Side-chain recognition between a minibinder and a cyanobacterial DUF29 protein

The target is a DUF29 domain-containing protein from Cyanophyceae. Its site is largely helical, with an aromatic and aliphatic patch beside a region rich in charged side chains. A 77-residue minibinder lies across it with two helices. Every structure here is computed, and every gain, loss or tie in binding is an estimate rather than a measurement.

Target sequence: MLYEQDFNRWVERTVEQLRDRNYDAIDWENLIAEVELLGQREKSTLKIHLRGLLRTLLEYKFFPDNSFPQAKDKLLQHRQKIRETLEDSPSLKDYSEELFEECYQRARREEDLVSVVESPFGRIPEMKRDSWMLRGIGCRD

Starting binder: SESDMARRKRRKKALKKIADALGERIKELAEQLDDEEARKDLRKLQQIYNALKKGLKAMEREDEEEEEEEEERRRRR

The two are predicted to dock like this:
Amino acid sequence: MLYEQDFNRWVERTVEQLRDRNYDAIDWENLIAEVELLGQREKSTLKIHLRGLLRTLLEYKFFPDNSFPQAKDKLLQHRQKIRETLEDSPSLKDYSEELFEECYQRARREEDLVSVVESPFGRIPEMKRDSWMLRGIGCRD
Amino acid sequence: SESDMARRKRRKKALKKIADALGERIKELAEQLDDEEARKDLRKLQQIYNALKKGLKAMEREDEEEEEEEEERRRRR
């Protein structure tokens, strides 16, 4: 009830209950629901950065003049964010491997809307997954 | 949208207050290692705290990404 009506008040009450060691009064159902929603955001964050990494690699391969200095920085940023996520949640490593093909096809489709990209990025499906988190690999043979 | 981003940032700040309060209780309970009830409470709080902290980091990454995308769109116009 309070959770749905006034989230800020619900938070303040939960903090008070924790400080007073009043654990029985805490709204555990909604706190667990928030934690579950945040877990889904962690998966979404991983997906966004993997897609961004693959889009940047495609852009760099096919349109290097437009993005060369920015592409390197974007690659480093995406790789670092993926690395941080997997270090925090190692159980998501298998999930990232399942996502790879989906993210690659989505990134290709997004680049096709801007330009014609027919050649598959065959190096990405055959690269070791740990290696695509390292800087510079996708920009070279 | 901008309204959704502002609401999410406020929600992130609010959930951070719960995470900080959990952290304080966890430190206190960890000092009571000879109390079995404190150890049970510690395990419960630790699980929720760890999940909340990971989720807050994910929200922060989303916020940074959205700010970068908006700056990129502005530069392209």

Each variant is made from, and compared with, the best design so far, called the parent. Changes are always in the binder, and the residues they touch are the target's.

The first variant is L29I/K57I. Binder Leu29 grazes target Tyr23, and Lys57 forms a salt bridge with target Asp88. Predicted binding is greatly diminished, and the variant has no reliable placement on the target. Isoleucine cannot pair with a carboxylate, which may matter, but the two changes cannot be separated.

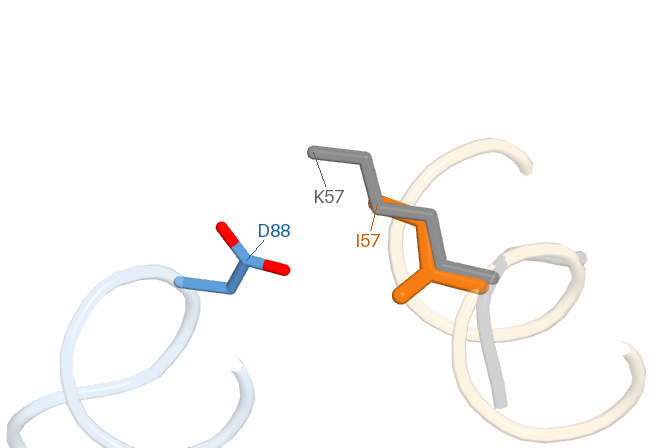
K57I beside target Asp88, overlaid on the parent's pose, with the old side chain gray, the new one orange and target residues blue. Only one of the repeated predictions is pictured each time, with dashes for its possible hydrogen bonds; the text follows the consensus of the predictions, so the two can differ.

R11F/R25Y replaces two arginines in the first helix. Arg11 rests on target Phe7 and pairs with Glu34, while Arg25 lies against target Leu18 and the like-charged Arg21. Given these changes, the binder is expected to bind far worse. Its position becomes uncertain, possibly because a ring at 11 forfeits the salt bridge or one at 25 fits poorly.

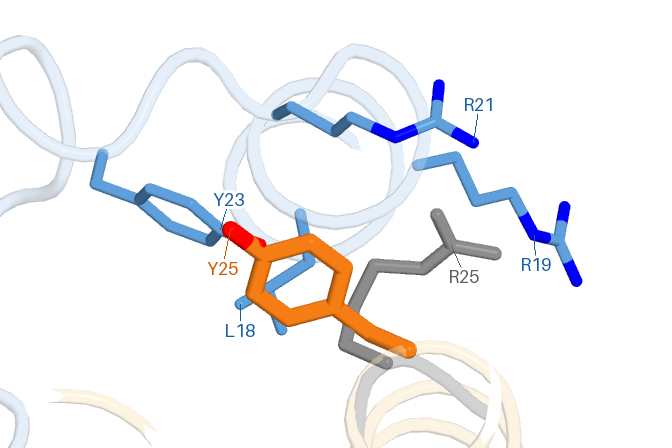
R25Y overlaid on the parent's pose, with target Leu18, Arg19, Arg21 and Tyr23.

The binder is next changed by L22R/L52F. Leu22 contacts target Leu18, and Leu52 just reaches target Val35 and Leu38. What follows is severe predicted impairment, with no dependable model of the complex. A charge facing this nonpolar surface could be costly, as could the added bulk of phenylalanine.

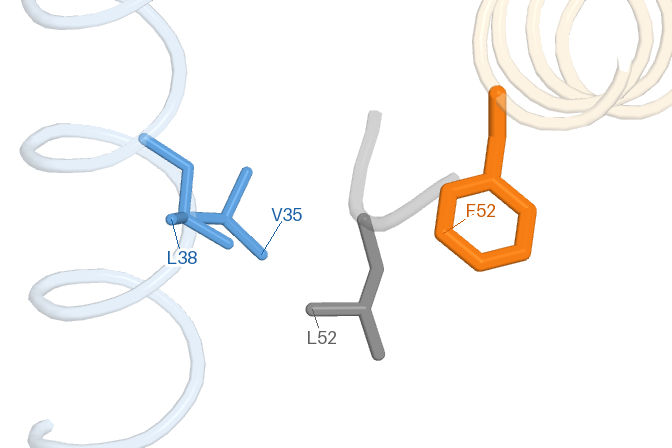
L52F overlaid on the parent's pose, with target Val35 and Leu38.

D41Y/K54R alters the second helix, where Asp41 skims target Tyr23 and Lys54 lies against target Asp88, hydrogen-bonding to its backbone. Set against the parent, its computed binding is far superior, and it becomes the new parent. Tyr41 packs against Tyr23 and hydrogen-bonds to target Asp24, while Arg54 keeps the Asp88 contact without the backbone bond. Tyrosine plausibly suits a spot that is both aromatic and acidic, although it shares the credit with Arg54.

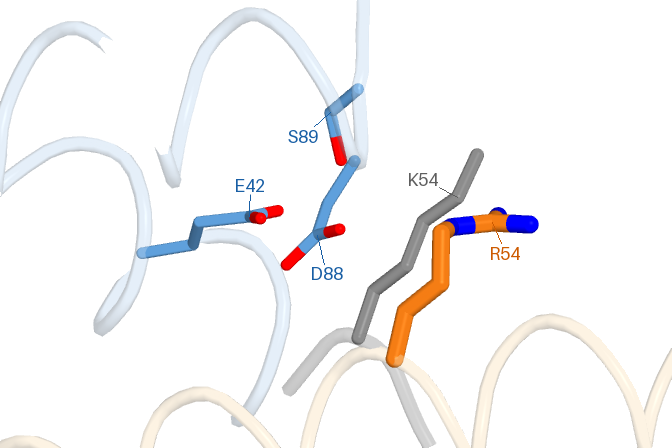
K54R with target Glu42, Asp88 and Ser89.

Y41V/I48Q changes that tyrosine together with Ile48, which sits on target Trp28 and Leu31. Predicted binding is diminished. Val41 still meets Tyr23 but cannot bond to Asp24, and Gln48 retains only Trp28. Either the missing hydroxyl or an amide in nonpolar surroundings could account for the decline.

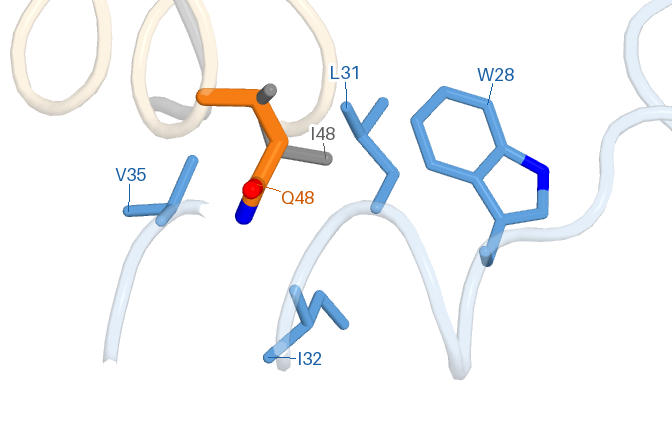
I48Q with target Trp28, Leu31, Ile32 and Val35.

A21Q/A51M enlarges two alanines, Ala21 against target Val15 and Leu18, and Ala51 against target Val35. The binder is predicted to bind about as before, so the parent stays. Both longer side chains touch the same partners, suggesting that there is room here but little to gain.

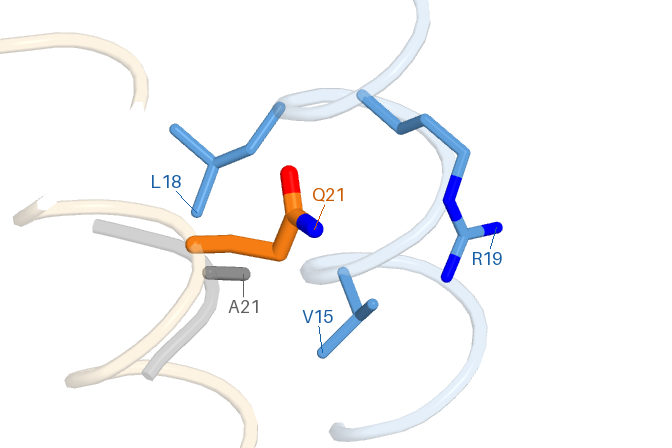
A21Q with target Val15, Leu18 and Arg19.

In L52A/E65D, the changes fall on Leu52, at the fringe of target Val35 and Leu38, and Glu65, which pairs with target Lys81. The predicted result is impairment. Asp65 keeps the salt bridge and adds a hydrogen bond to target His49, and Ala52 remains marginal. These contacts do not explain the loss; perhaps Leu52 supports the binder's own fold.

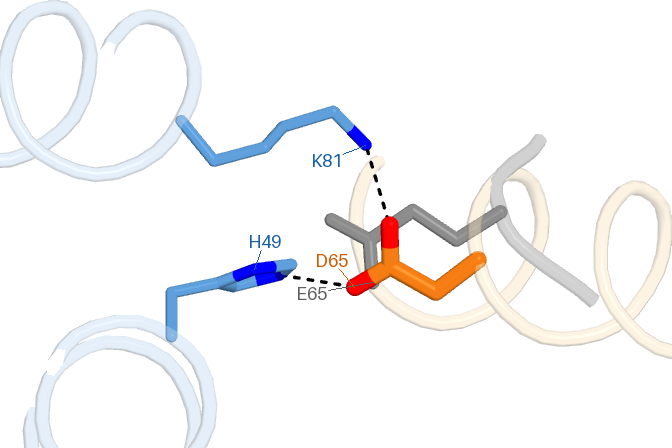
E65D with target His49 and Lys81.

A14L/L22M concerns Ala14, which touches target Val11, and Leu22, which touches target Leu18. Its modelled binding is superior to the parent's, and both changes are carried forward. Leu14 reaches target Phe7 and Asn8 as well as Val11, and Met22 extends to target Leu31. Fuller coverage of the nonpolar patch is the likely benefit.

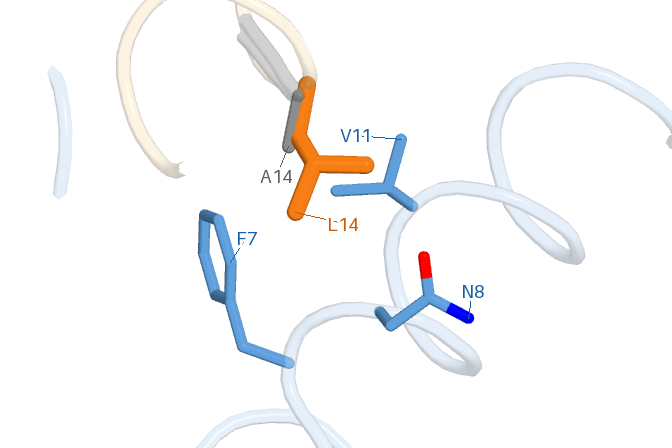
A14L with target Phe7, Asn8 and Val11.

Y41E/I48V replaces Tyr41, the partner of target Tyr23 and Asp24, and Ile48, now touching target Trp28, Leu31 and Ile32. Predicted binding is weakened. Glu41 brings a negative charge near Asp24, and the shorter Val48 loses Ile32. Repulsion and thinner packing are both plausible causes.

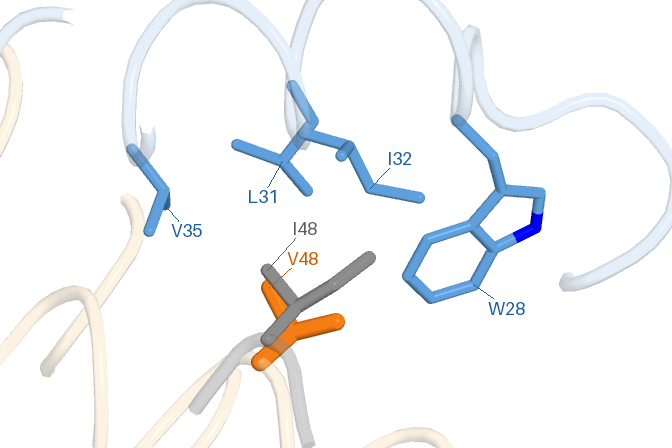
I48V with target Trp28, Leu31, Ile32 and Val35.

I18V/A51S alters Ile18, nestled among target Trp10, Val11, Thr14 and Leu31, and Ala51, beside target Val35. The binder is expected to bind much as it did, and the parent is retained. Ser51 still meets Val35, but Val18 keeps only Val11. The contacts leave unexplained why this trimming costs so little.

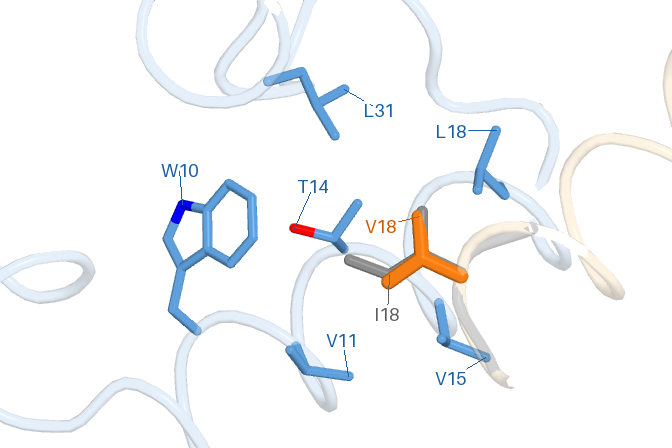
I18V with target Trp10, Val11, Thr14, Val15, Leu18 and Leu31.

R11K/I18K puts lysine in place of that same isoleucine and of Arg11, the partner of target Phe7 and Glu34. Severe impairment is predicted, and no convincing pose emerges. Burying a charge at 18, where nonpolar valine is tolerated, is the likelier problem, though Lys11 may contribute.

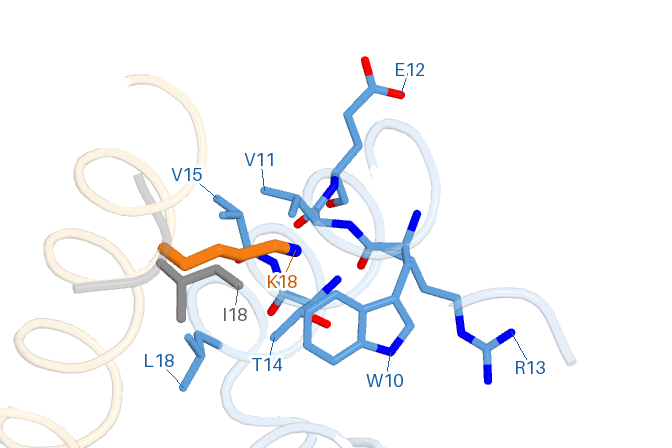
I18K overlaid on the parent's pose, with target residues including Trp10, Val11, Thr14 and Leu18.

R25M/L29F changes Arg25, now against target Leu18, Arg21 and Tyr23, and Leu29, at the edge of Tyr23. Compared with the parent, its computed binding is far inferior. Met25 keeps Leu18 and Tyr23, and Phe29 gains a firmer contact with Tyr23, but binder Met22, Lys44 and Leu45 each lose a target contact. Crowding around Tyr23 may disturb the neighboring packing.

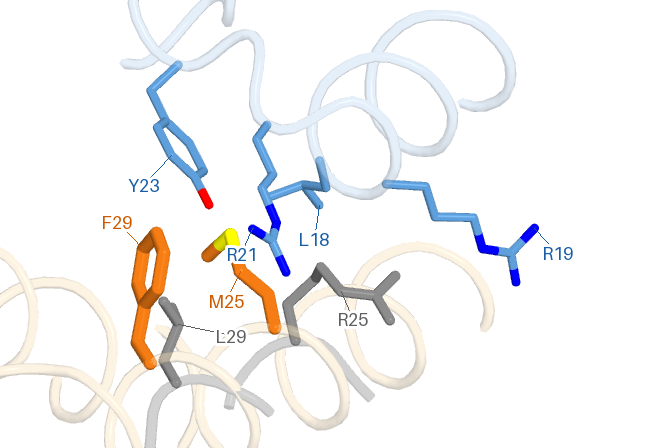
R25M/L29F with target Leu18, Arg19, Arg21 and Tyr23.

R25F/R54L replaces the same Arg25 along with Arg54, which in this parent leans on target Ser89. Predicted binding is sharply diminished, and the binder cannot be placed with confidence. The result echoes the earlier tyrosine at 25 and hints that large rings fit badly there, but leucine may also suit the polar surroundings of 54 poorly.

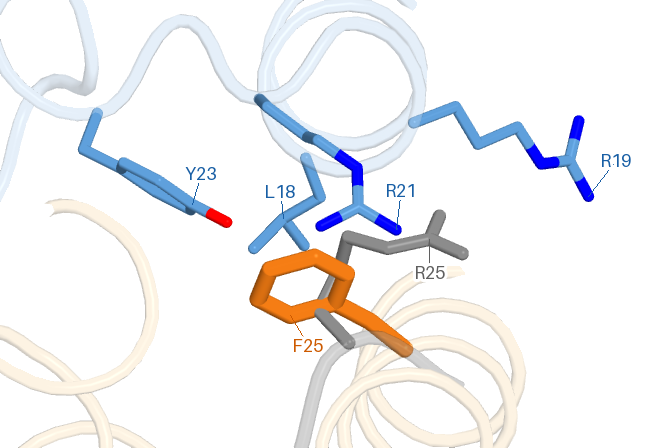
R25F with target Leu18, Arg19, Arg21 and Tyr23.

L14G/E28D/E62N shortens three side chains. Leu14 covers target Phe7, Asn8 and Val11; Glu28 pairs with target Arg21; and Glu62 pairs with target Arg41 and bonds to Thr45. With these changes, the binder is predicted to bind worse. Asp28 preserves its salt bridge, but Gly14 hardly reaches Val11, and Asn62 holds only Thr45. Lost packing, lost charge pairing and glycine's weak helix preference may all contribute.

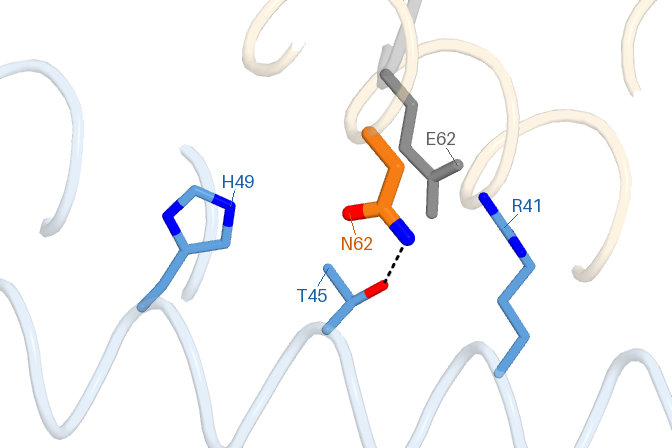
E62N with target Arg41, Thr45 and His49.

The binder is changed by A21M/G55V at Ala21, which touches target Leu18, and Gly55, which lightly meets target Leu38. Marked impairment is predicted. Met21 reaches target Val15, Leu18 and Arg19, and Val55 presses on Leu38, but the binder shifts, and its Ala51, Ala58 and Arg61 lose contacts. Since glutamine is tolerated at 21, valine wedged into a tight space is the stronger suspect.

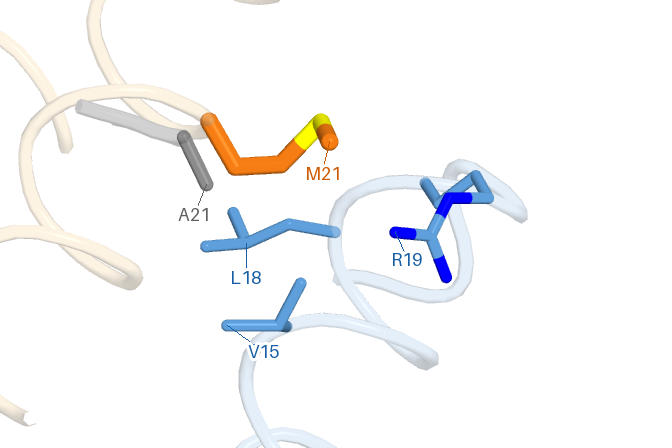
A21M with target Val15, Leu18 and Arg19.

R25M/E65R again removes Arg25 from target Leu18, Arg21 and Tyr23, along with Glu65, here only loosely near target His49 and Lys81. Its modelled binding is inferior to the parent's. Met25 trades Leu18 for target Arg19, Arg65 finds no stable partner, and binder Arg61 loses its bonds to target Glu42 and Thr85. A positive charge near Lys81 is probably unfavorable, although Met25 may share responsibility.

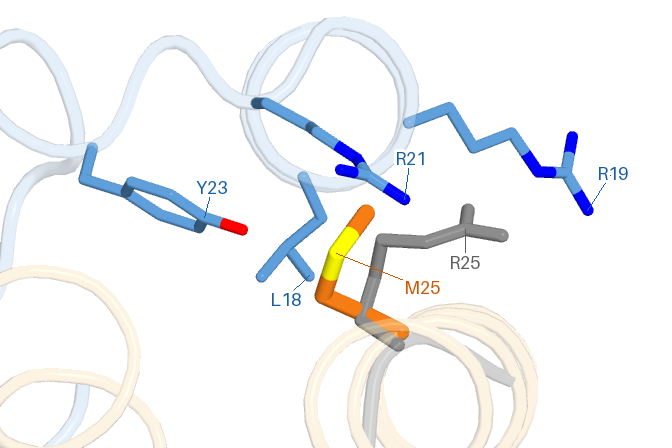
R25M with target Leu18, Arg19, Arg21 and Tyr23.

R25P/K57R/E65D changes those two residues, with the same starting contacts, plus Lys57, which pairs with target Asp88. Predicted binding is enhanced, and this variant becomes the parent. Pro25 lies against Arg21 and Tyr23, Arg57 keeps the salt bridge, and Asp65 bonds to His49 and pairs with Lys81. Proline may relieve repulsion without the bulk of the other replacements at 25. Asp65 also appeared in a weaker variant, alongside L52A, so no single change can claim the gain.

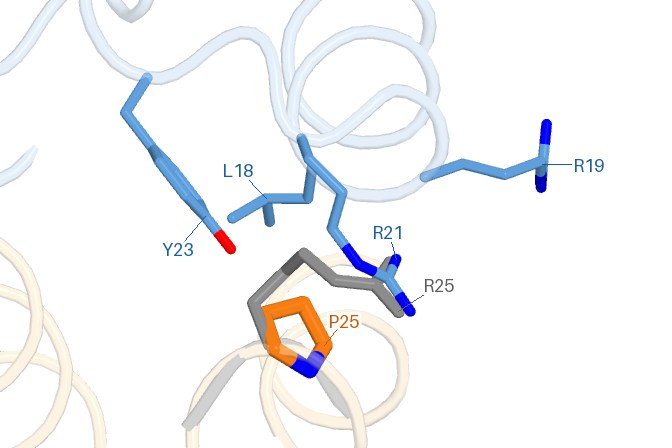
R25P with target Leu18, Arg19, Arg21 and Tyr23.

M22L/E37L/R54M alters Met22, on target Leu18; Glu37, near the like-charged target Asp24; and Arg54, against target Asp88 and Ser89. The binder is expected to bind worse. Leu22 keeps Leu18, Leu37 only brushes target Tyr23, Met54 loses Ser89, and binder Ile48 leaves target Trp28. Losing a positive charge beside Asp88 may outweigh any relief near Asp24.

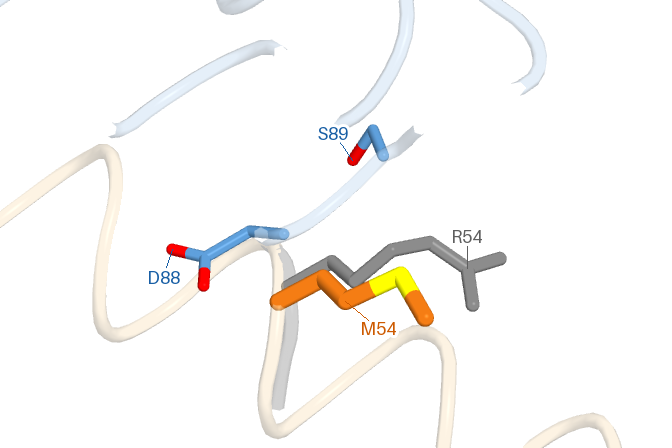
R54M with target Asp88 and Ser89.

The best design overall therefore carries A14L/L22M/R25P/D41Y/K54R/K57R/E65D. It is predicted to bind far better than the starting design, with a confidently modelled interface.

Final binder: SESDMARRKRRKKLLKKIADAMGEPIKELAEQLDDEEARKYLRKLQQIYNALKRGLRAMEREDEDEEEEEEERRRRR

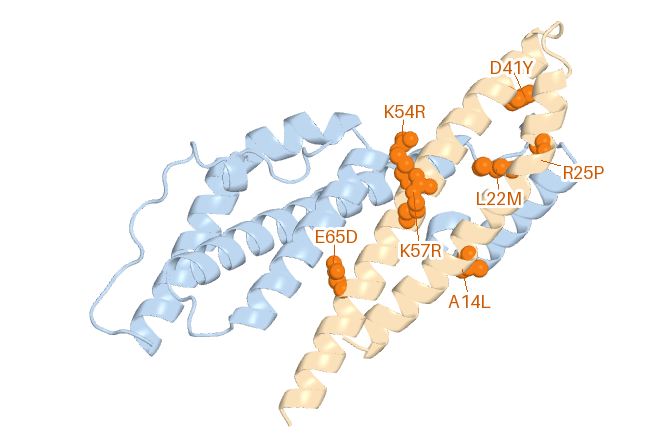
The final complex, with the target pale blue, the binder pale orange and side chains that differ from the start as orange spheres.

The predictions favor a binder that covers the target's nonpolar patch and matches the charges beside it, though these preferences come from combined changes. Binder Leu14, Leu15, Ile18 and Met22 supply nonpolar side chains for target Phe7, Val11, Leu18, Leu31 and Leu38. Binder Tyr41, Leu45 and Ile48 cover target Tyr23 and Trp28, with the tyrosine hydroxyl serving Asp24. Position 25 fares best as a compact proline, while 21 and 51 allow some variety.

Among the charged contacts, the models favor binder arginines at 11 for target Glu34, at 54 and 57 near Asp88, and at 61 for Glu42 and Asp88. Binder acids at 28, 62 and 65 answer target Arg21, Arg41 and Lys81. The predictions argue against charges at 18 or 22, an acid at 41, a base at 65, large rings at 25, added bulk at 55, departures from Ile48 or Leu52, and hydrophobic replacements for the basic residues facing Asp88.